Mutating a nanobody against pneumococcal histidine triad protein D

A lysine stood out on a helical face of histidine triad protein D from Streptococcus pneumoniae, offering a positive charge among leucines and small polar residues. All structures and binding outcomes here are computed predictions, and none comes from an assay.

Target sequence, possibly a single domain: MINAKIAEAEALLEKVTDSSIRQNAMETLTGLKSSLLLGTKDNNTISAEVDSLLALLKKSQPAPIQ

Starting nanobody: QVQLQESGGGLVQPGGSLRLSCAASGSSFSNNLMGWYRQAPGKQREPVAISSFGGRADYAEPVKGRFTISRDNAQNKVYLQMNSLKPEDTAVYYCWLEPLFNGVESWGQGTQVTVSS

Predicted complex (target, then binder):
């Protein structure tokens, strides 16, 4: 479900420490949320874009602190 | 808790213009979506225009090209410039804010816009 994927993306985004990645991801995420609310993109397109964002955010997580 | 106060509604002739304003006060004003919804009598509330903190703007199809949303983050305000108004734009317009990161959305009291000859 797109809403569940967006919630996961928000959680991962909160943990990103690289400021450039964080800012770009915030812009992408808020754009996807507004497109979903306004119905300006089809759901398959939104879902694919959220999947791409999730992949980026998962690769951008900070290393565990030892 | 965020408080939202709308202004700028009124009666206008078809083809006319109005500018709505919304002031946000309360907790810190950052990393949120702000925008406008509207509700015509007997209809469901619908989104009209949404702006991000960074300045991205998105519009519902019926208002695209006629309405412009903008933000003044220093003053915690959002605006809706409504041009080429039509009778079908008649509604109560609500300011809306949704904080990023699990925040609770906030609504204004609404301001009436009436487009009539």
């Amino acid at each position: 479900m797109i809403n569940a994927k967006i919630a996961e993306a928000e959680a991962l985004l909160e943990k990103v420490t690289d400021s450039s990645i964080r800012q770009n991801a915030m812009e992408t995420l808020t754009g996807l949320k507004s497109s979903l609310l306004l119905g300006t993109k089809d759901n398959n397109t939104i879902s694919a874009e959220v999947d791409s964002l999730l992949a980026l955010l998962k690769k951008s997580q900070p290393a565990p602190i030892q | 808790q965020v408080q939202l106060q709308e202004s700028g509604g009124g009666l206008v002739q078809p083809g006319g213009s109005l500018r709505l304003s919304c002031a946000a006060s309360g907790s810190s004003f950052s990393n949120n979506l702000m925008g406008w919804y509207r509700q015509a009598p007997g209809k469901q509330r619908e989104p009209v225009a949404i702006s991000s903190f960074g300045g991205r703007a998105d519009y519902a199809e019926p208002v695209k090209g006629r309405f412009t949303i903008s933000r003044d983050n220093a003053q915690n305000k959002v605006y809706l410039q409504m041009n080429s108004l039509k009778p079908e734009d008649t509604a109560v317009y609500y300011c809306w804010l949704e904080p990023l990161f699990n925040g609770v959305e906030s609504w204004g009291q609404g301001t009436q816009v009436t487009v009539s000859s």

Numbering is sequential along each chain, not by an antibody scheme. That lysine, target K33, formed a salt bridge with binder E98, while binder P47, I50 and W96 covered the target's L37/L38 patch. Each candidate was made from, and compared with, the best design so far, called the template. Mutations always refer to the binder.

1. L100Q and F101Y changed CDR3, where the leucine lay against target M26 and the phenylalanine against target L13 and E14. Affinity was predicted to fall. No reliable pose emerged, perhaps because both mutations added polarity to a largely hydrophobic contact.

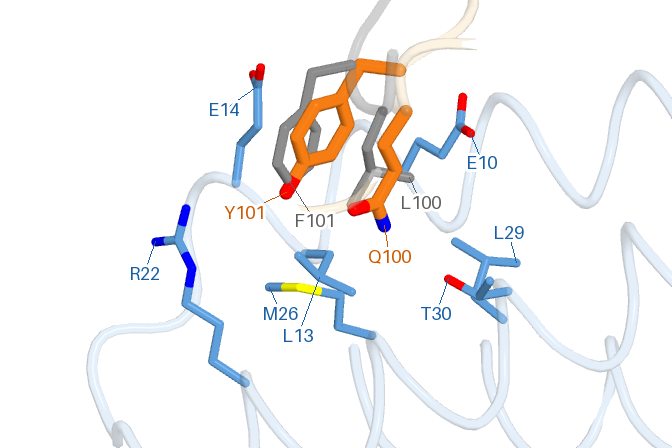
F101Y and L100Q near target L13, E14 and M26, with old side chains gray, new ones orange and target residues blue. Only one of the repeated predictions is pictured each time, with dashes for its possible hydrogen bonds; the text counts only contacts that most of the models share.

2. S52T and R56V altered CDR2, where the serine grazed target T30 and the arginine rested on target G31. The prediction was an improvement, and both entered the template. T52 hydrogen-bonded to target E27 and packed against E27 and T30, while V56 only brushed E27. Binder D58 switched its hydrogen bond from target S34 to T40. Threonine's extra methyl plausibly improved the fit, though neither mutation was tested alone.

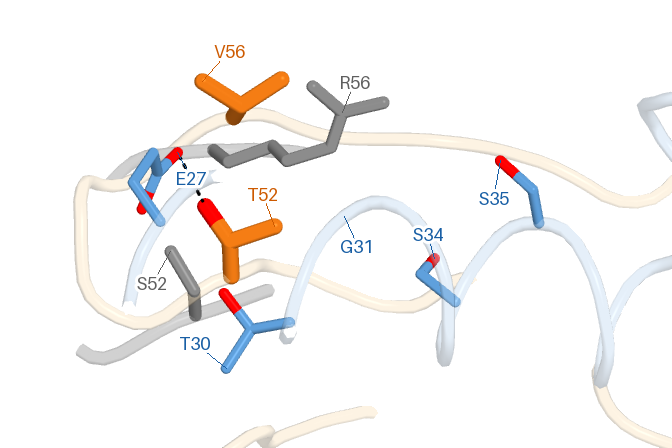
S52T and R56V beside target E27, T30 and G31.

3. Y59F and F101M replaced a CDR2 tyrosine skimming target L38 and T40, and the ring on target L13 and E14. This was probably a worse binder. F59 remained peripheral, but M101 kept only E14, suggesting that the lost hydrophobic contact with L13 mattered.

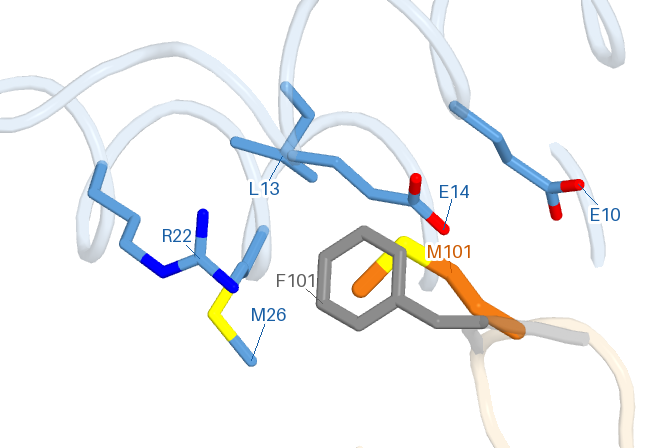
F101M beside target L13 and E14.

4. V56R and N102T changed residues that lightly touched target E27 and E14, respectively. Predicted affinity stayed about level, and the template stood. R56 packed on target G31 and hydrogen-bonded to S35, but approached the like-charged K41; T102 made no lasting contact. Binder D58 regained target S34 while losing L38 and T40, so gains and losses may have cancelled.

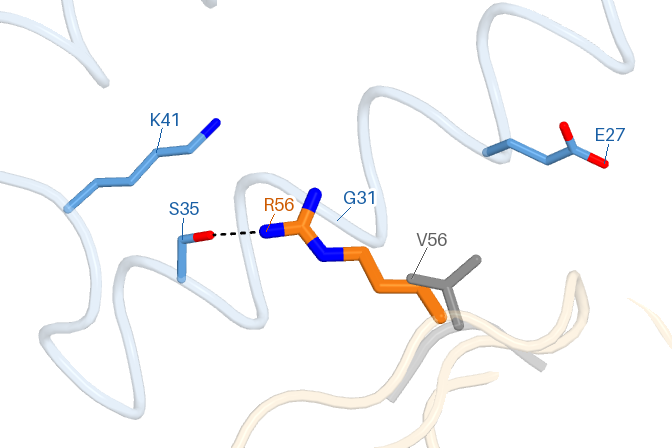
V56R among target G31, S35 and K41.

5. L33I and Y59I replaced the CDR1 leucine packed against target T30 and K33, and the tyrosine at the edge of target L38 and T40. The pair was a predicted setback. I59 stayed marginal and I33 lost K33, although binder D58 gained hydrogen bonds to target S34 and the S35 backbone. Branching nearer the backbone may have kept isoleucine from reaching the lysine.

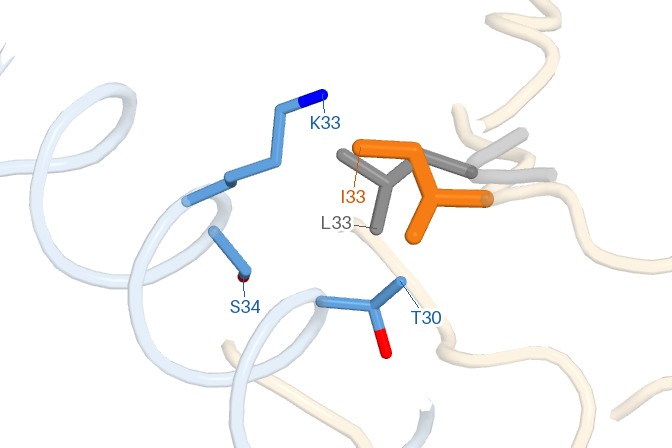
L33I facing target T30 and K33.

6. L33V and T52S shortened the leucine on target T30 and K33 and the threonine on target E27 and T30. The model pointed to a far worse binder, with no dependable pose. Serine had been tolerated in the starting design, so suspicion fell on the valine, although both mutations removed packing surface around target T30.

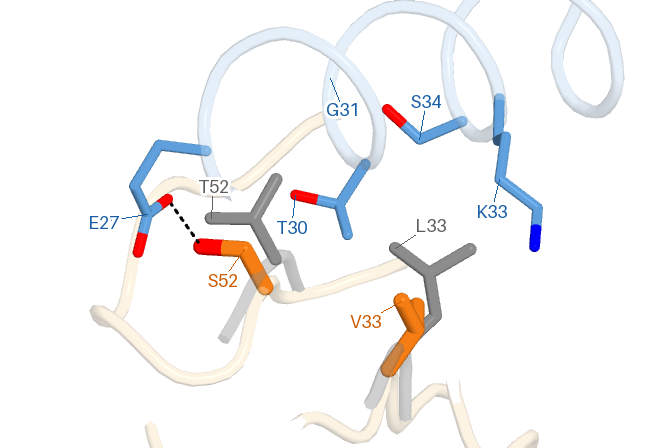
T52S and L33V near target E27, T30 and K33.

7. L33R alone put a charge in place of the leucine on target T30 and K33. Affinity was expected to drop sharply. The complex had no convincing pose, plausibly because a long, positive side chain was crowded against the target's lysine.

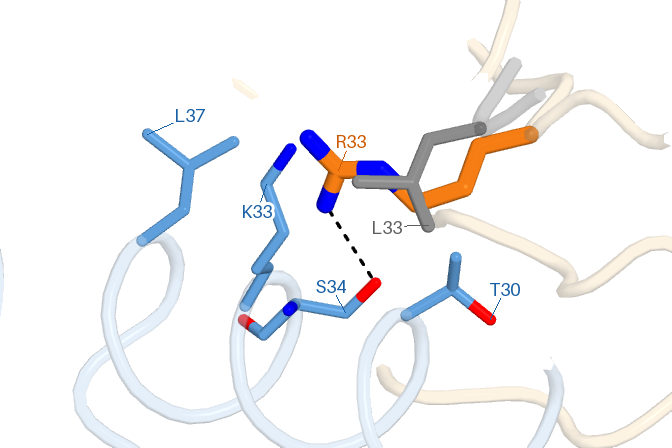
L33R near target T30, K33, S34 and L37.

8. N31Y and T52N changed a CDR1 asparagine resting on target M26 and the threonine bonded to target E27. The predicted effect was neutral, and neither was kept. Y31 packed on target M26 and T30, and N52 hydrogen-bonded to E27 and T30. However, position 52 lost its packing and binder G54 its backbone bond to target E27, possibly offsetting the gains.

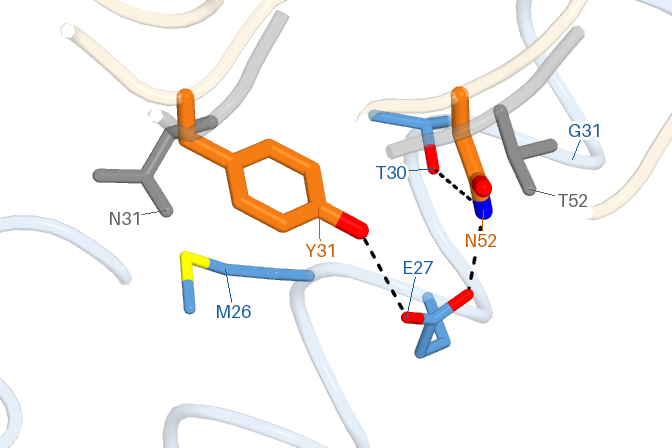
T52N and N31Y beside target M26, E27 and T30.

9. F53T and G103N replaced a CDR2 ring that skimmed target Q23, E27 and T30, and a CDR3 glycine without steady contact. This was probably a better binder, and it became the template. T53 hydrogen-bonded to target E27, while N103 and the backbone of binder F101 bonded to target E10. Supplying donors to these glutamates likely helped, but the credit could not be divided.

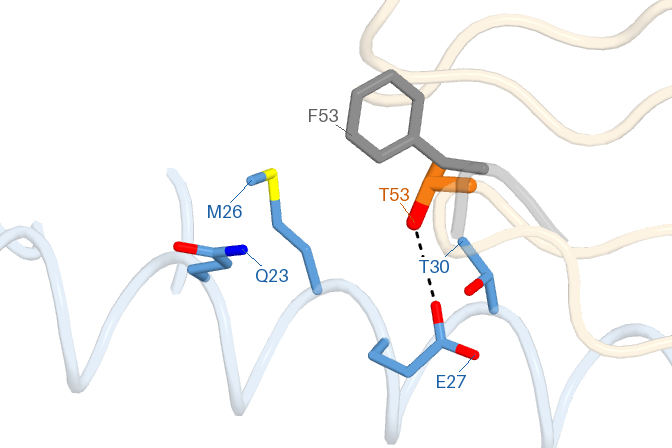
F53T near target Q23, E27 and T30.

10. D58N removed the charge from a CDR2 aspartate that packed on target L38 and T40 and hydrogen-bonded to T40. Predicted affinity rose, and the mutation was carried forward. N58 bonded to target S34 and stayed against L38, while the backbone of binder T53 gained a bond to target T30. A neutral amide, able to donate and accept hydrogen bonds, is probably easier to bury beside a leucine than a carboxylate is.

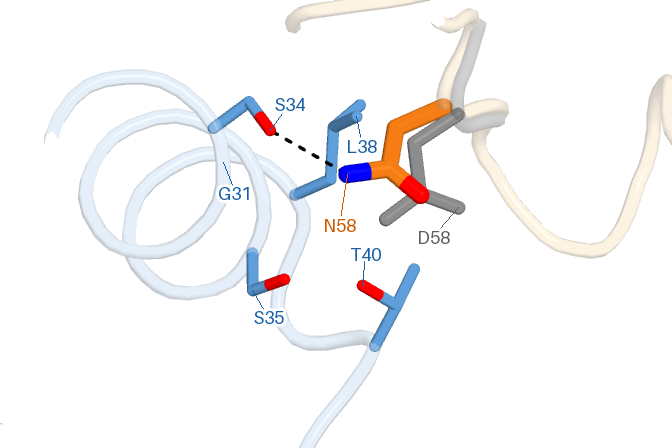
D58N among target S34, L38 and T40.

11. Y59F and N103W changed the tyrosine grazing target L38 and T40 and the asparagine bonded to target E10. Together they were a computed setback. F59 stayed peripheral, W103 found no steady partner, and binder F101 lost both its packing and its backbone bond to target E10. Releasing that glutamate was the likelier cause.

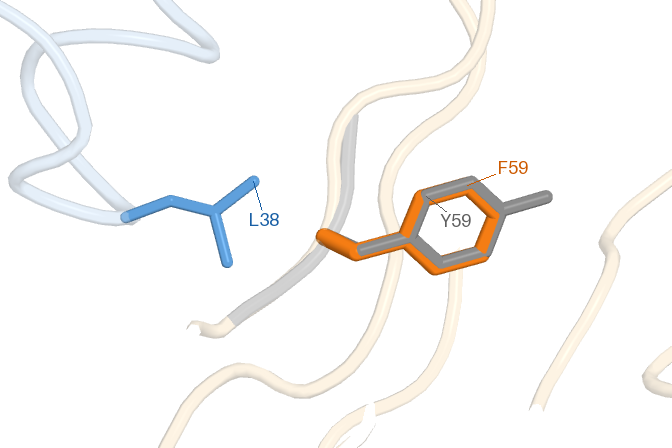
Y59F beside target L38.

12. M34V and V56R replaced a CDR1 methionine without stable target contact and the valine brushing target E27. Binding was probably unchanged, so the template stayed. V34 also made no contact, whereas R56 packed on target E27 and formed a salt bridge with it. The contacts did not explain why this brought no net gain.

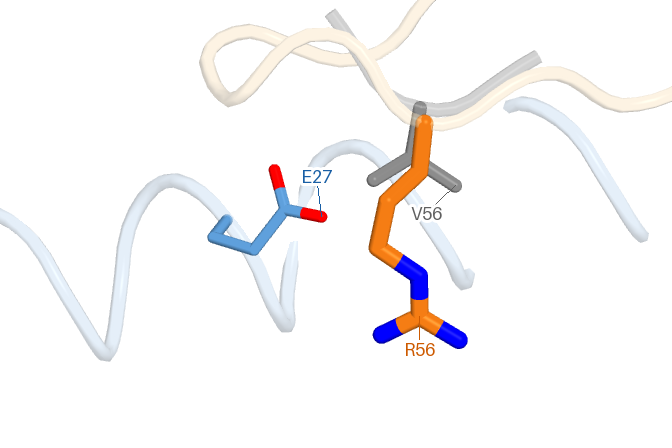
V56R beside target E27.

13. N58Y and F101W enlarged the asparagine on target S34 and L38 and the phenylalanine on target E10, L13 and E14. Affinity was expected to decline. W101 kept those partners and reached target R22, but Y58 packed on target G31 and S34, giving up L38 and the S34 hydrogen bond. Binder T53 also lost its backbone bond to target T30. A disturbed CDR2 may have outweighed any benefit from the larger indole.

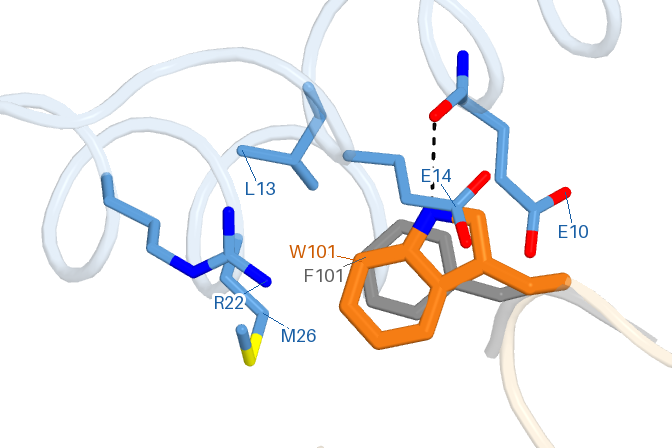
F101W among target E10, L13, E14 and R22.

14. N31E gave a negative charge to the position resting on target M26. The change was predicted to be neutral and was not adopted. E31 formed a salt bridge with target R22, which binder F101 now touched too. But F101 lost its backbone bond to target E10, and binder L100 left target T30, apparently trading one set of contacts for another.

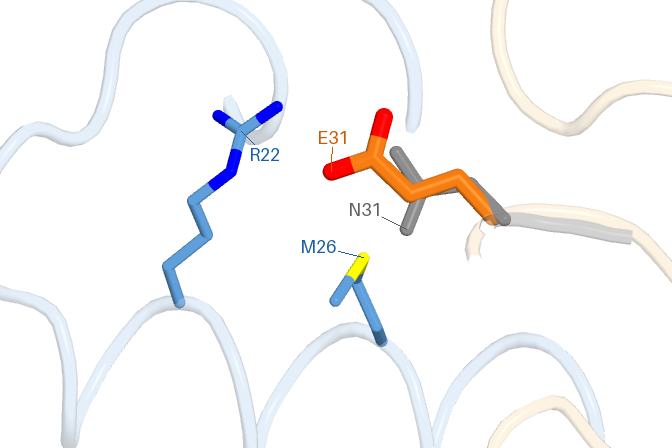
N31E beside target R22 and M26.

15. V56R and A57G changed the valine grazing target E27 and the neighbouring alanine, which had no steady contact. The result was probably a better binder, and both joined the template. R56 formed a salt bridge with target E27, while G57 stayed out of contact. The same bridge had brought no net gain alongside M34V, so glycine may have helped the loop accommodate it, though A57G was never tested alone.

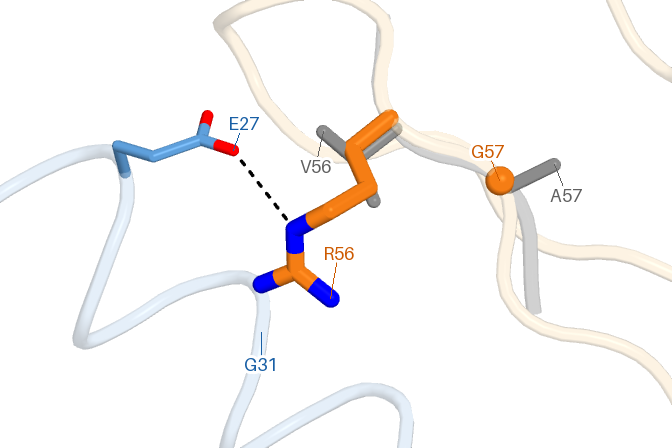
V56R and A57G near target E27 and G31.

16. N31E and E98Q changed the asparagine, now only grazing target M26, and the CDR3 glutamate paired with target K33. Predicted affinity held about steady, and the template was retained. E31 bridged to target R22 and packed on M26, while Q98 kept a hydrogen bond to target K33. Binder T53 gained a bond to the target E27 backbone, but binder F101 again lost its bond to target E10. These exchanges seemed to balance.

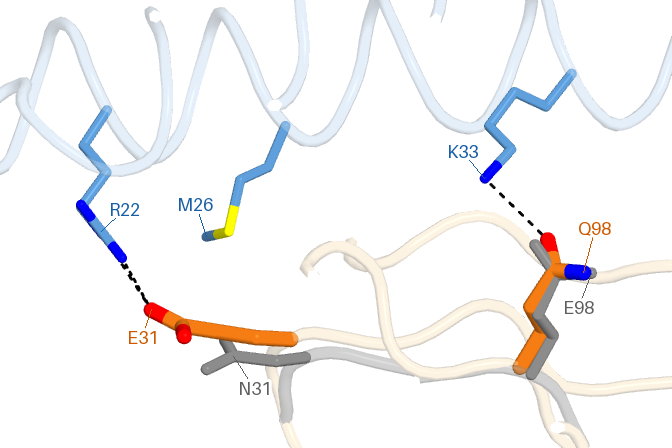
N31E and E98Q near target R22, M26 and K33.

The best design was candidate 15, with a confidently modelled interface and far better predicted binding than the start. It carried S52T, F53T, A57G, D58N and G103N, with arginine restored at position 56.

Final sequence: QVQLQESGGGLVQPGGSLRLSCAASGSSFSNNLMGWYRQAPGKQREPVAISTTGGRGNYAEPVKGRFTISRDNAQNKVYLQMNSLKPEDTAVYYCWLEPLFNNVESWGQGTQVTVSS

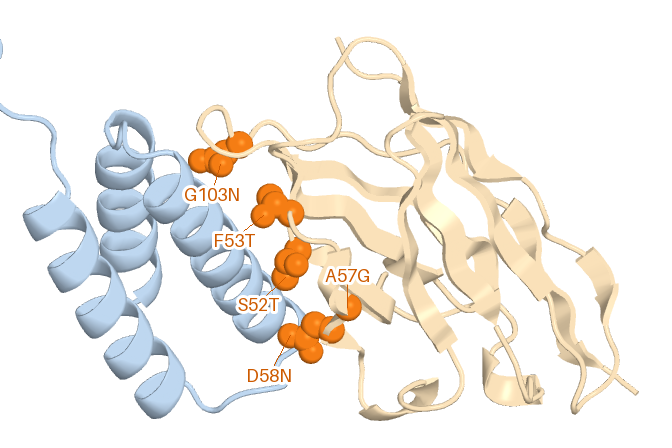
The whole final complex, with the target pale blue, the binder pale orange and side chains that differ from the start as orange spheres.

The predictions favored a hydrophobic core: binder L33 against target T30 and K33, L100 on target M26, and F101 on target L13 and E14. Binder P47, I50 and W96 covered the target's L37/L38 patch, though they were never varied. Around that core, the model preferred compact polar side chains: threonines at binder 52 and 53 beside target E27 and T30, asparagine at 58 for target S34, S35 and T40, and asparagine at 103 for target E10. Binder R56, next to G57, paired with target E27, and binder E98 with target K33, where glutamine also appeared tolerable.

The clearest thing to avoid was arginine at binder 33. Predictions also went against candidates with beta-branched residues there, added polarity at 100 and 101, methionine at 101, bulky aromatics at 58 or 103, or a replacement for Y59, although those mutations all came in pairs. An added salt bridge did not by itself ensure better predicted binding, particularly when existing contacts were lost.